The nanobody in this design run covered a face of a Bacillus DUF2187 domain-containing protein built mostly from β-strands, with greasy side chains lying beside charged ones and loops around the rim.

Target: MQAKIGETIVFERDGMEITGIVIKKYERSILIEIVTVMGGDFPYDRTVVNHKKYRLCIDKNKWETFYV

Starting nanobody: QVQLVESGGGLVQAGGTLKLSCAASGSISSFYFMAWYRQAPGKQRELVASIVSNGYTNYADSVKGRFTISKDNAENTLYLRMNSLKPEDTAVYYCKAIKDPDYGSPSYWGQGTQVTVSS

Structure prediction before any mutation:
């Protein structure tokens, strides 16, 4: 299952947990704008992630909240 | 090549409202990503709100329910409406855009507008 443009994903790279927003899709990967990095320093604003290497964030993106 | 100019910042009391504008020098209807970031003194820059090419929006948890991002394609302007402002929202607010997301293509940044929320 592939993430859609605008969705937030999480993946691990080099011991870091990284989240980002999908801004473009390719055949085997997505381009994301990086939002958070935990566990290290990732010096780039964007990166490409293979479809097999990320998960959709369980917390829904956008302004919606579960208790409104 | 794309110029972004923020405006609308200022001094406001806690609980107040501000609306920030980011005027772009080109058509924003084709941009893949536009966003507001903020940076307080001594802190890392953080994403506040974003809007992608299909209109889908995202917000930092700290601003959900209080801030609204929007854009006006006819005016080539991105907005951030900030309600229920808190002293913790004090920062320089920056507009960011990605016109062409291909690898190696630049991101564009504005110069920033100061928002100061007093108690």
């Amino acid at each position: 299952m592939q993430a859609k443009i605008g969705e937030t994903i999480v993946f691990e790279r080099d011991g870091m947990e990284i989240t980002g927003i999908v801004i473009k899709k390719y055949e085997r990967s997505i381009l994301i704008e990086i939002v958070t990095v935990m566990g290290g320093d990732f010096p780039y604003d964007r990166t490409v992630v293979n479809h097999k290497k990320y998960r959709l964030c369980i917390d829904k993106n956008k302004w919606e909240t579960f208790y409104v | 090549q794309v110029q972004l100019v923020e405006s609308g910042g200022g001094l406001v009391q806690a609980g107040g409202t501000l609306k920030l504008s980011c005027a772009a020098s080109g058509s924003i209807s084709s941009f893949y990503f536009m966003a507001w970031y903020r940076q307080a003194p001594g802190k890392q820059r953080e994403l506040v709100a974003s809007i992608v090419s299909n209109g889908y929006t995202n917000y930092a948890d700290s601003v959900k329910g209080r801030f609204t991002i929007s854009k006006d394609n006819a005016e080539n302007t991105l907005y951030l409406r900030m309600n229920s402002l808190k002293p913790e929202d004090t920062a320089v607010y920056y507009c960011k855009a990605i016109k062409d997301p291909d690898y190696g293509s630049p991101s564009y940044w504005g110069q920033g507008t100061q928002v100061t929320v007093s108690s």

All structures and outcomes here were computed, and no affinity was measured. Residues are numbered sequentially along each chain, not by an antibody scheme. Each candidate was compared with its parent, the best design so far. Mutated residues belong to the binder, and their contact partners to the target.

The first candidate was Tyr32→Trp + Asp102→Gln. Tyr32, in CDR1, had rested against the target's Lys24, while Asp102, in CDR3, formed a salt bridge with it. The pair was predicted to disfavor binding. No reliable pose emerged, so the cause stayed unclear.

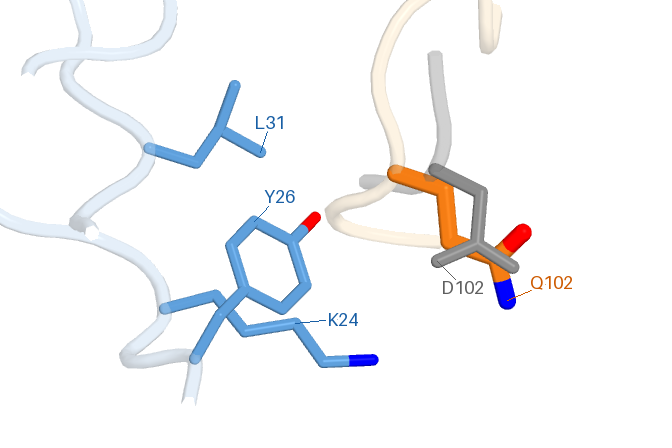
Asp102→Gln near Lys24, Tyr26 and Leu31, with the old side chain gray, the new one orange and target residues blue. In every panel, a dashed line is a polar contact in that particular model; a bond that most other predictions lack is treated as absent in the text.

In Asn58→Tyr + Ser107→Gln, the CDR2 asparagine had hydrogen-bonded to Thr8 and the Gly6 backbone while touching Ile21, and the CDR3 serine had bonded to Arg46. I'd call this a predicted loser. Tyr58 lay against Ile21 and Val35, and Gln107 switched to Asp45. The added packing may not have repaid the lost hydrogen bonds.

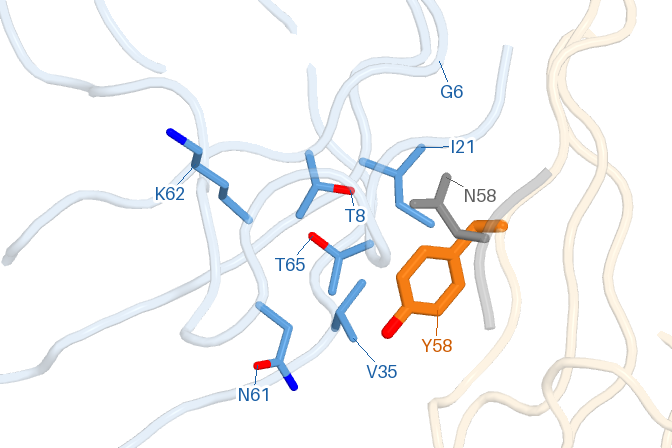
Asn58→Tyr with Gly6, Thr8, Ile21 and Val35.

Thr57→Phe + Asn58→Trp replaced the same asparagine and a neighbor that grazed Lys62 and Trp63. With these mutations, expected binding was poorer. Trp58 bonded to Thr8 and covered Ile21 and Val35, and Phe57 met Glu64. But the pose shifted, perhaps to fit the rings, and the binder's Asn54 lost its bond to the Ile5 backbone.

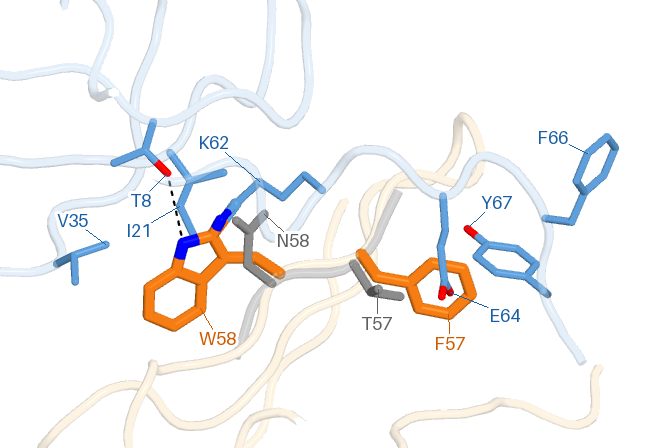
Thr57→Phe + Asn58→Trp with Thr8, Ile21, Val35 and Glu64.

Ile98→Asp + Pro106→Glu altered CDR3 where Ile98 leaned on Arg46 and Pro106 brushed it. Predicted affinity stood below the parent's. Acids might seem natural partners for arginine, but the model found no convincing pose.

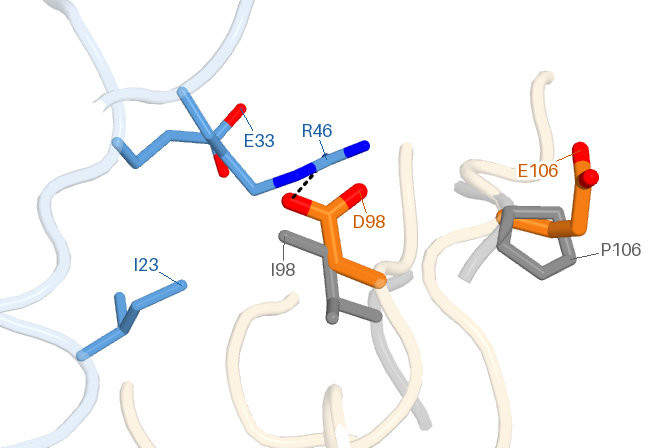
Ile98→Asp + Pro106→Glu with Ile23, Glu33 and Arg46.

Thr57→Val + Asn58→Trp revisited the threonine near Trp63 and the asparagine bonded to Gly6 and Thr8. Its computed influence on binding was roughly neutral. Trp58 touched Ile21, and Val57 skimmed Trp63. Only position 57 differed from the earlier Trp58 candidate, so phenylalanine there appeared to be the liability in that pairing.

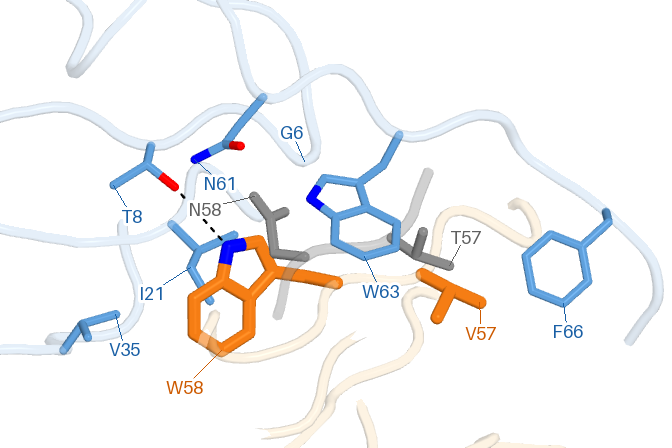
Thr57→Val + Asn58→Trp with Thr8, Ile21 and Trp63.

Asn58→Ser + Lys96→Asn shortened that asparagine and replaced a CDR3 lysine salt-bridged to Glu33 and Asp45. I'd call it a heavy loser in the predictions. There was no trustworthy pose, though removing a positive charge from between acids was a plausible cost.

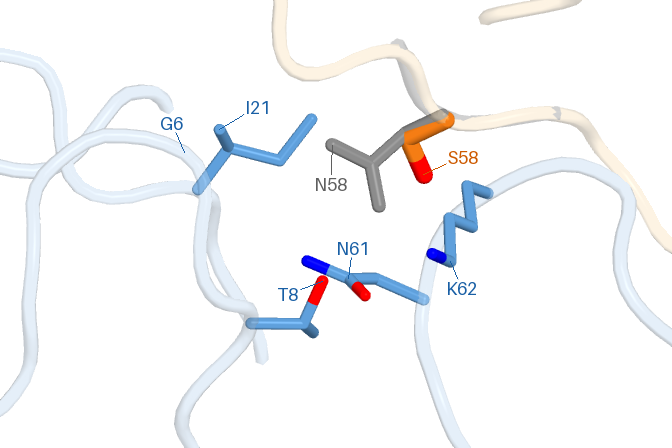
Asn58→Ser, laid onto the parent's pose, with Gly6, Thr8 and Ile21.

Phe33→Tyr + Ser50→Thr enlarged a CDR1 ring seated on Ile23 and Glu33, and a CDR2 serine just reaching Ile21. Binding was expected to be poorer. The pose was uncertain, but there may have been little room for an extra hydroxyl or methyl.

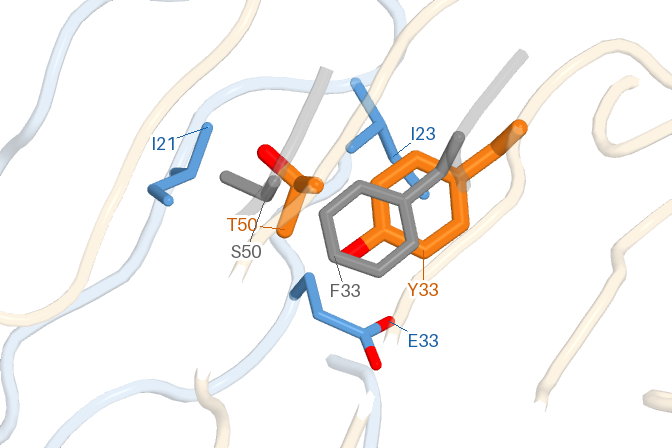
Phe33→Tyr + Ser50→Thr with Ile21, Ile23 and Glu33.

Pro106→Trp + Ser107→Trp changed the proline that brushed Arg46 and the serine bonded to it. Modelled affinity fell far below the parent's. No dependable pose remained, and adjacent tryptophans may have been too bulky.

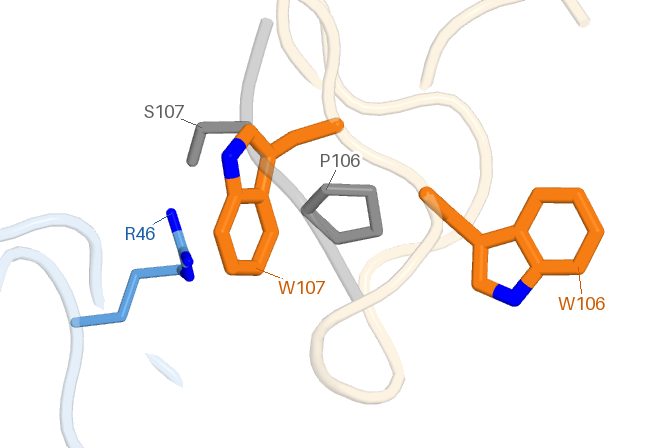
Pro106→Trp + Ser107→Trp beside Arg46.

Pro101→Ala + Asp102→Tyr replaced a CDR3 proline lying on Ile23 and Lys24, and the aspartate paired with Lys24. This was predicted to favor binding strongly, and it became the parent. The pose shifted: Ala101 kept the packing and added a backbone hydrogen bond to Lys24, while Tyr102 lightly touched Tyr26, Leu31 and Arg46. The binder's Lys96 lost its bridge to Asp45. Removing proline may have let the loop resettle, though neither mutation was tested alone.

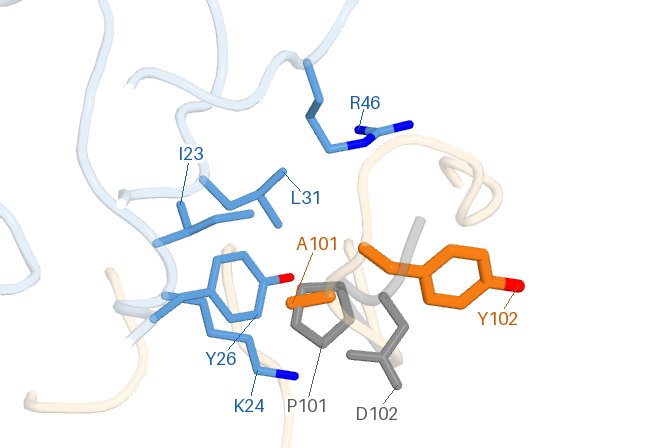
Pro101→Ala + Asp102→Tyr with Ile23, Lys24, Tyr26, Leu31 and Arg46.

Tyr56→Thr + Ala101→Trp changed a CDR2 tyrosine resting on Gly6 and the new alanine against Ile23 and Lys24. I'd call this a predicted loser by a wide margin. Thr56 still reached Gly6, but Trp101 lay on Lys24 and Tyr26, without the Ile23 contact or backbone bond. The indole was probably too large for the alanine's niche.

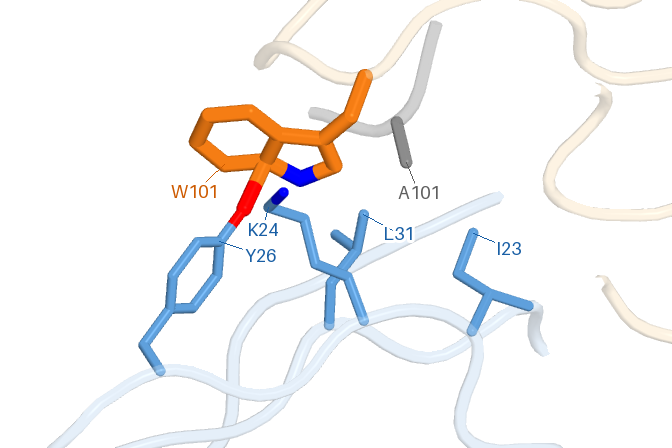
Ala101→Trp with Ile23, Lys24, Tyr26 and Leu31.

Tyr32→Asn + Ala101→Glu altered the tyrosine on Lys24 and that same alanine. Expected binding was much poorer. Asn32 moved to Ile23, and Glu101 made no lasting contact, perhaps because a carboxylate was ill suited to lying against isoleucine.

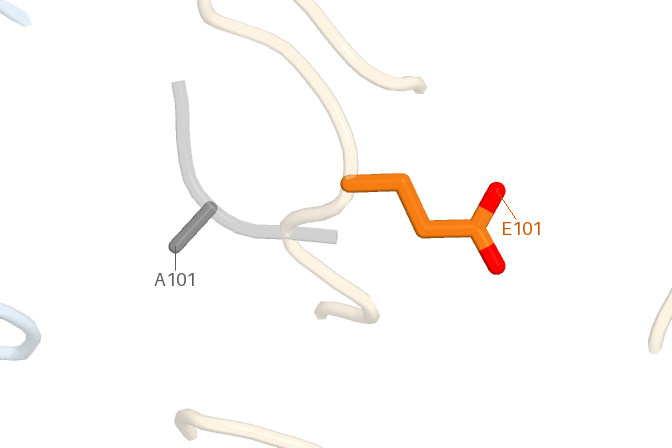
Ala101→Glu, with the old binder laid onto the new pose and no target residue close enough to draw.

Tyr59→Met + Tyr102→Trp replaced lightly engaged tyrosines, one in CDR2 near Trp63 and one near Tyr26, Leu31 and Arg46. Predicted affinity stood about level with the parent's. Met59 still only grazed Trp63, and Trp102 bonded to Arg46 through its backbone, suggesting that neither tyrosine was essential.

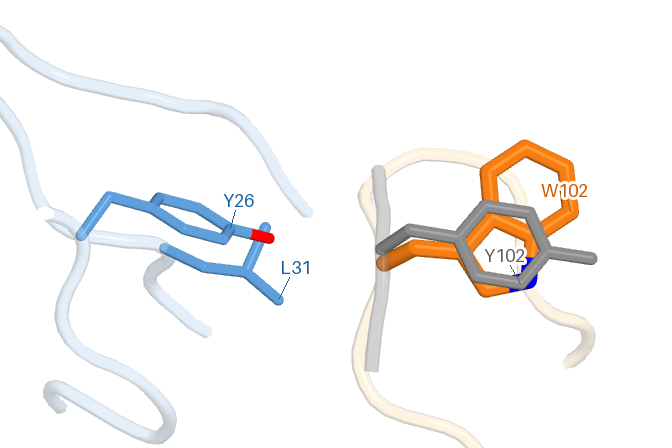
Tyr102→Trp with Tyr26 and Leu31.

Tyr56→Arg + Tyr103→Ile changed the tyrosine on Gly6 and a CDR3 tyrosine on Val48. The combination favored binding in the model and was carried forward. Arg56 kept the Gly6 contact despite nearing the like-charged Lys60, and Ile103 nestled against both Thr47 and Val48. A compact aliphatic group may have fitted that strand better than a ring.

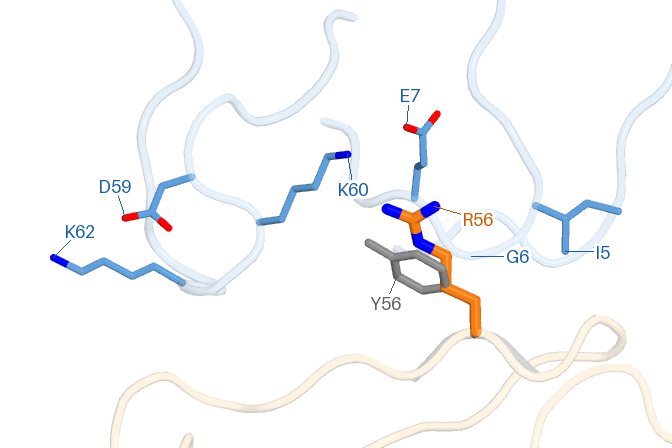
Tyr56→Arg with Gly6, Glu7, Asp59 and Lys60.

In Tyr59→Phe + Ser105→Asp, the tyrosine had skimmed Asn61 and Trp63, and the CDR3 serine had bonded to Arg46 through backbone and side chain. I'd call it a computed loser. Phe59 had no stable partner, and Asp105 kept only the backbone bond, bringing in a charge that found no salt bridge to repay it.

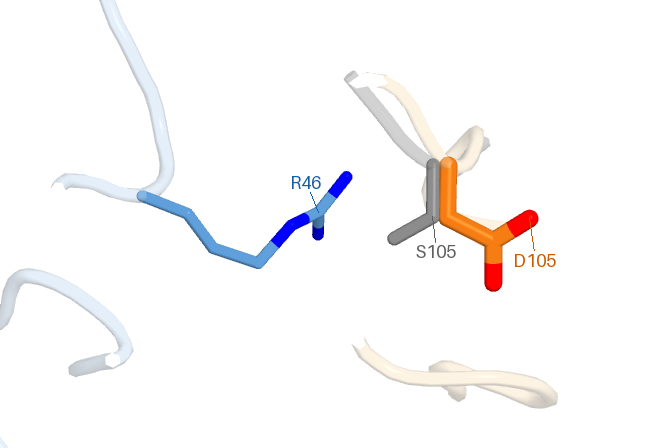
Ser105→Asp beside Arg46.

Arg56→Tyr + Ser107→Lys replaced the arginine on Gly6 and a serine now bonded to Asp45 and Arg46. Binding was expected to be far poorer, and no pose was reliable. Earlier parents had carried Tyr56, so I suspected the lysine, which Arg46 could repel.

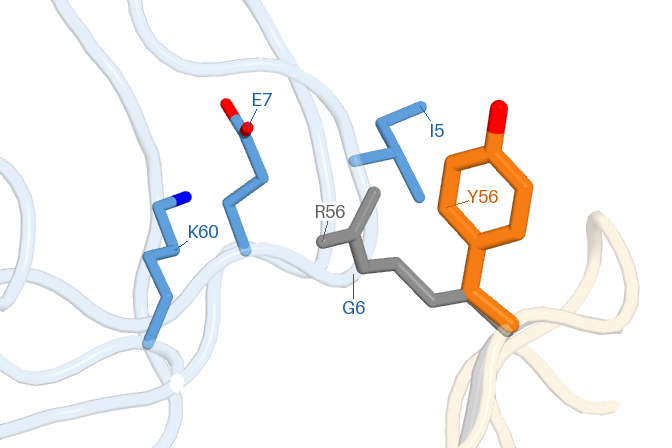
Arg56→Tyr with Ile5, Gly6, Glu7 and Lys60.

Tyr32→Ile + Ile103→Tyr changed the residues touching Lys24 and the Thr47–Val48 stretch, respectively. Modelled affinity stood far below the parent's. Ile32 settled on Ile23, Tyr103 had no persistent contact, and the binder's Ser107 let go of Asp45. Losing the packing at either site could have contributed.

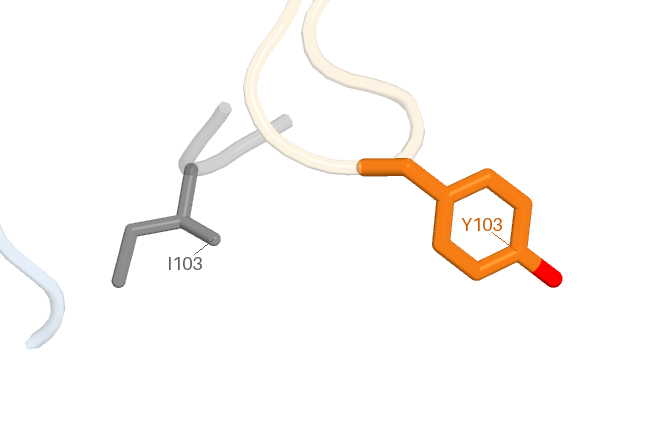
Ile103→Tyr, with the old binder laid onto the new pose and no target residue near enough to show.

Tyr32→Asp + Ser105→Ala again replaced the tyrosine on Lys24, along with the serine bonded to Arg46. It was predicted to favor binding and became the parent. Asp32 formed a salt bridge with Lys24, as did the binder's unchanged Asp100. Ala105 kept the backbone bond to Arg46, and the binder's Ile103 gained one. Charge pairing at Lys24 plausibly helped, while the serine hydroxyl seemed dispensable.

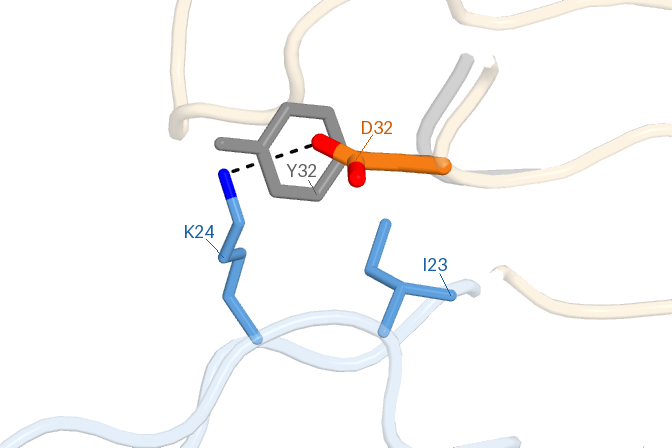
Tyr32→Asp with Ile23 and Lys24.

Ser50→Val + Ala101→Tyr enlarged the serine at the edge of Ile21 and the alanine on Ile23. I'd call this a severe predicted loser. Yet Val50 packed against Ile21, and Tyr101 spread over Ile23, Lys24, Leu31 and Arg46 and hydrogen-bonded to Glu33. These contacts did not explain the drop, although it echoed the other replacements of Ala101.

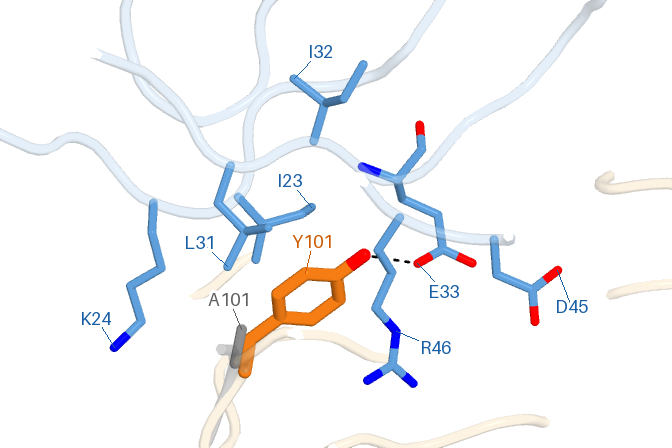
Ala101→Tyr with Ile23, Lys24, Leu31, Glu33 and Arg46.

Arg56→Thr + Ile103→Met changed the arginine on Gly6 and the isoleucine whose backbone bonded to Arg46. Expected binding was comparable, so the parent stayed. Thr56 held the Gly6 contact and Met103 lay along Arg46 and Thr47. Position 56 seemed permissive, which further implicated Trp101 in the earlier Thr56 candidate.

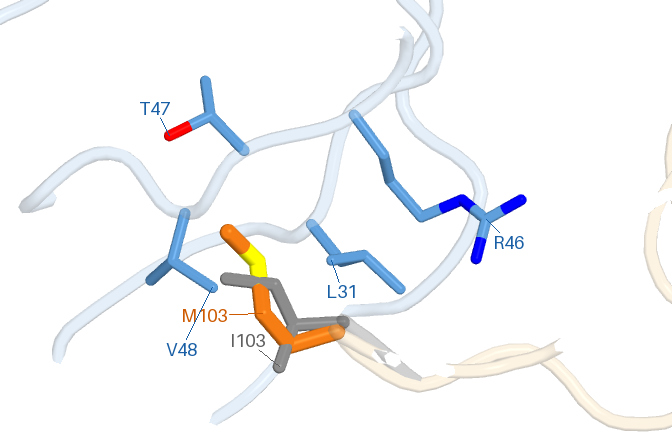
Ile103→Met with Leu31, Arg46, Thr47 and Val48.

The best design overall carried Tyr32→Asp + Tyr56→Arg + Pro101→Ala + Asp102→Tyr + Tyr103→Ile + Ser105→Ala. It had a confidently modelled interface and was predicted to bind far better than the starting nanobody.

Final design: QVQLVESGGGLVQAGGTLKLSCAASGSISSFDFMAWYRQAPGKQRELVASIVSNGRTNYADSVKGRFTISKDNAENTLYLRMNSLKPEDTAVYYCKAIKDAYIGAPSYWGQGTQVTVSS

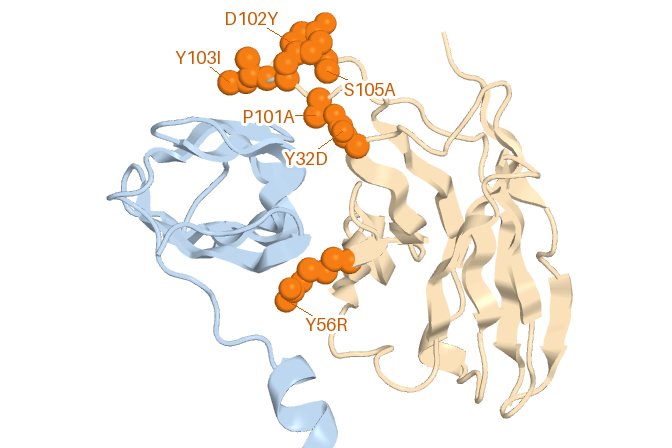
The final complex, with the target pale blue, the binder pale orange and side chains that differ from the start as orange spheres.

Against this target, the predictions favored matching its charges: binder aspartates at 32 and 100 for the target's Lys24, and binder Lys96 for its Glu33. The target's Ile23 was best covered by the binder's Phe33 and a small Ala101. Its Arg46 was held mainly by the CDR3 backbone at 102, 103 and 105, plus Ser107, with an aromatic accepted at 102 and isoleucine or methionine at 103. In CDR2, Asn54 and Asn58 supplied hydrogen bonds to the target's Ile5–Thr8 stretch, while binder positions 56 and 59 looked more forgiving.

The predictions argued against bulk or an acid at binder position 101, larger residues at 107, phenylalanine at 57 alongside Trp58, and new acids near the target's Arg46. Since every mutation came in a pair, most of these preferences remained inferences about individual positions.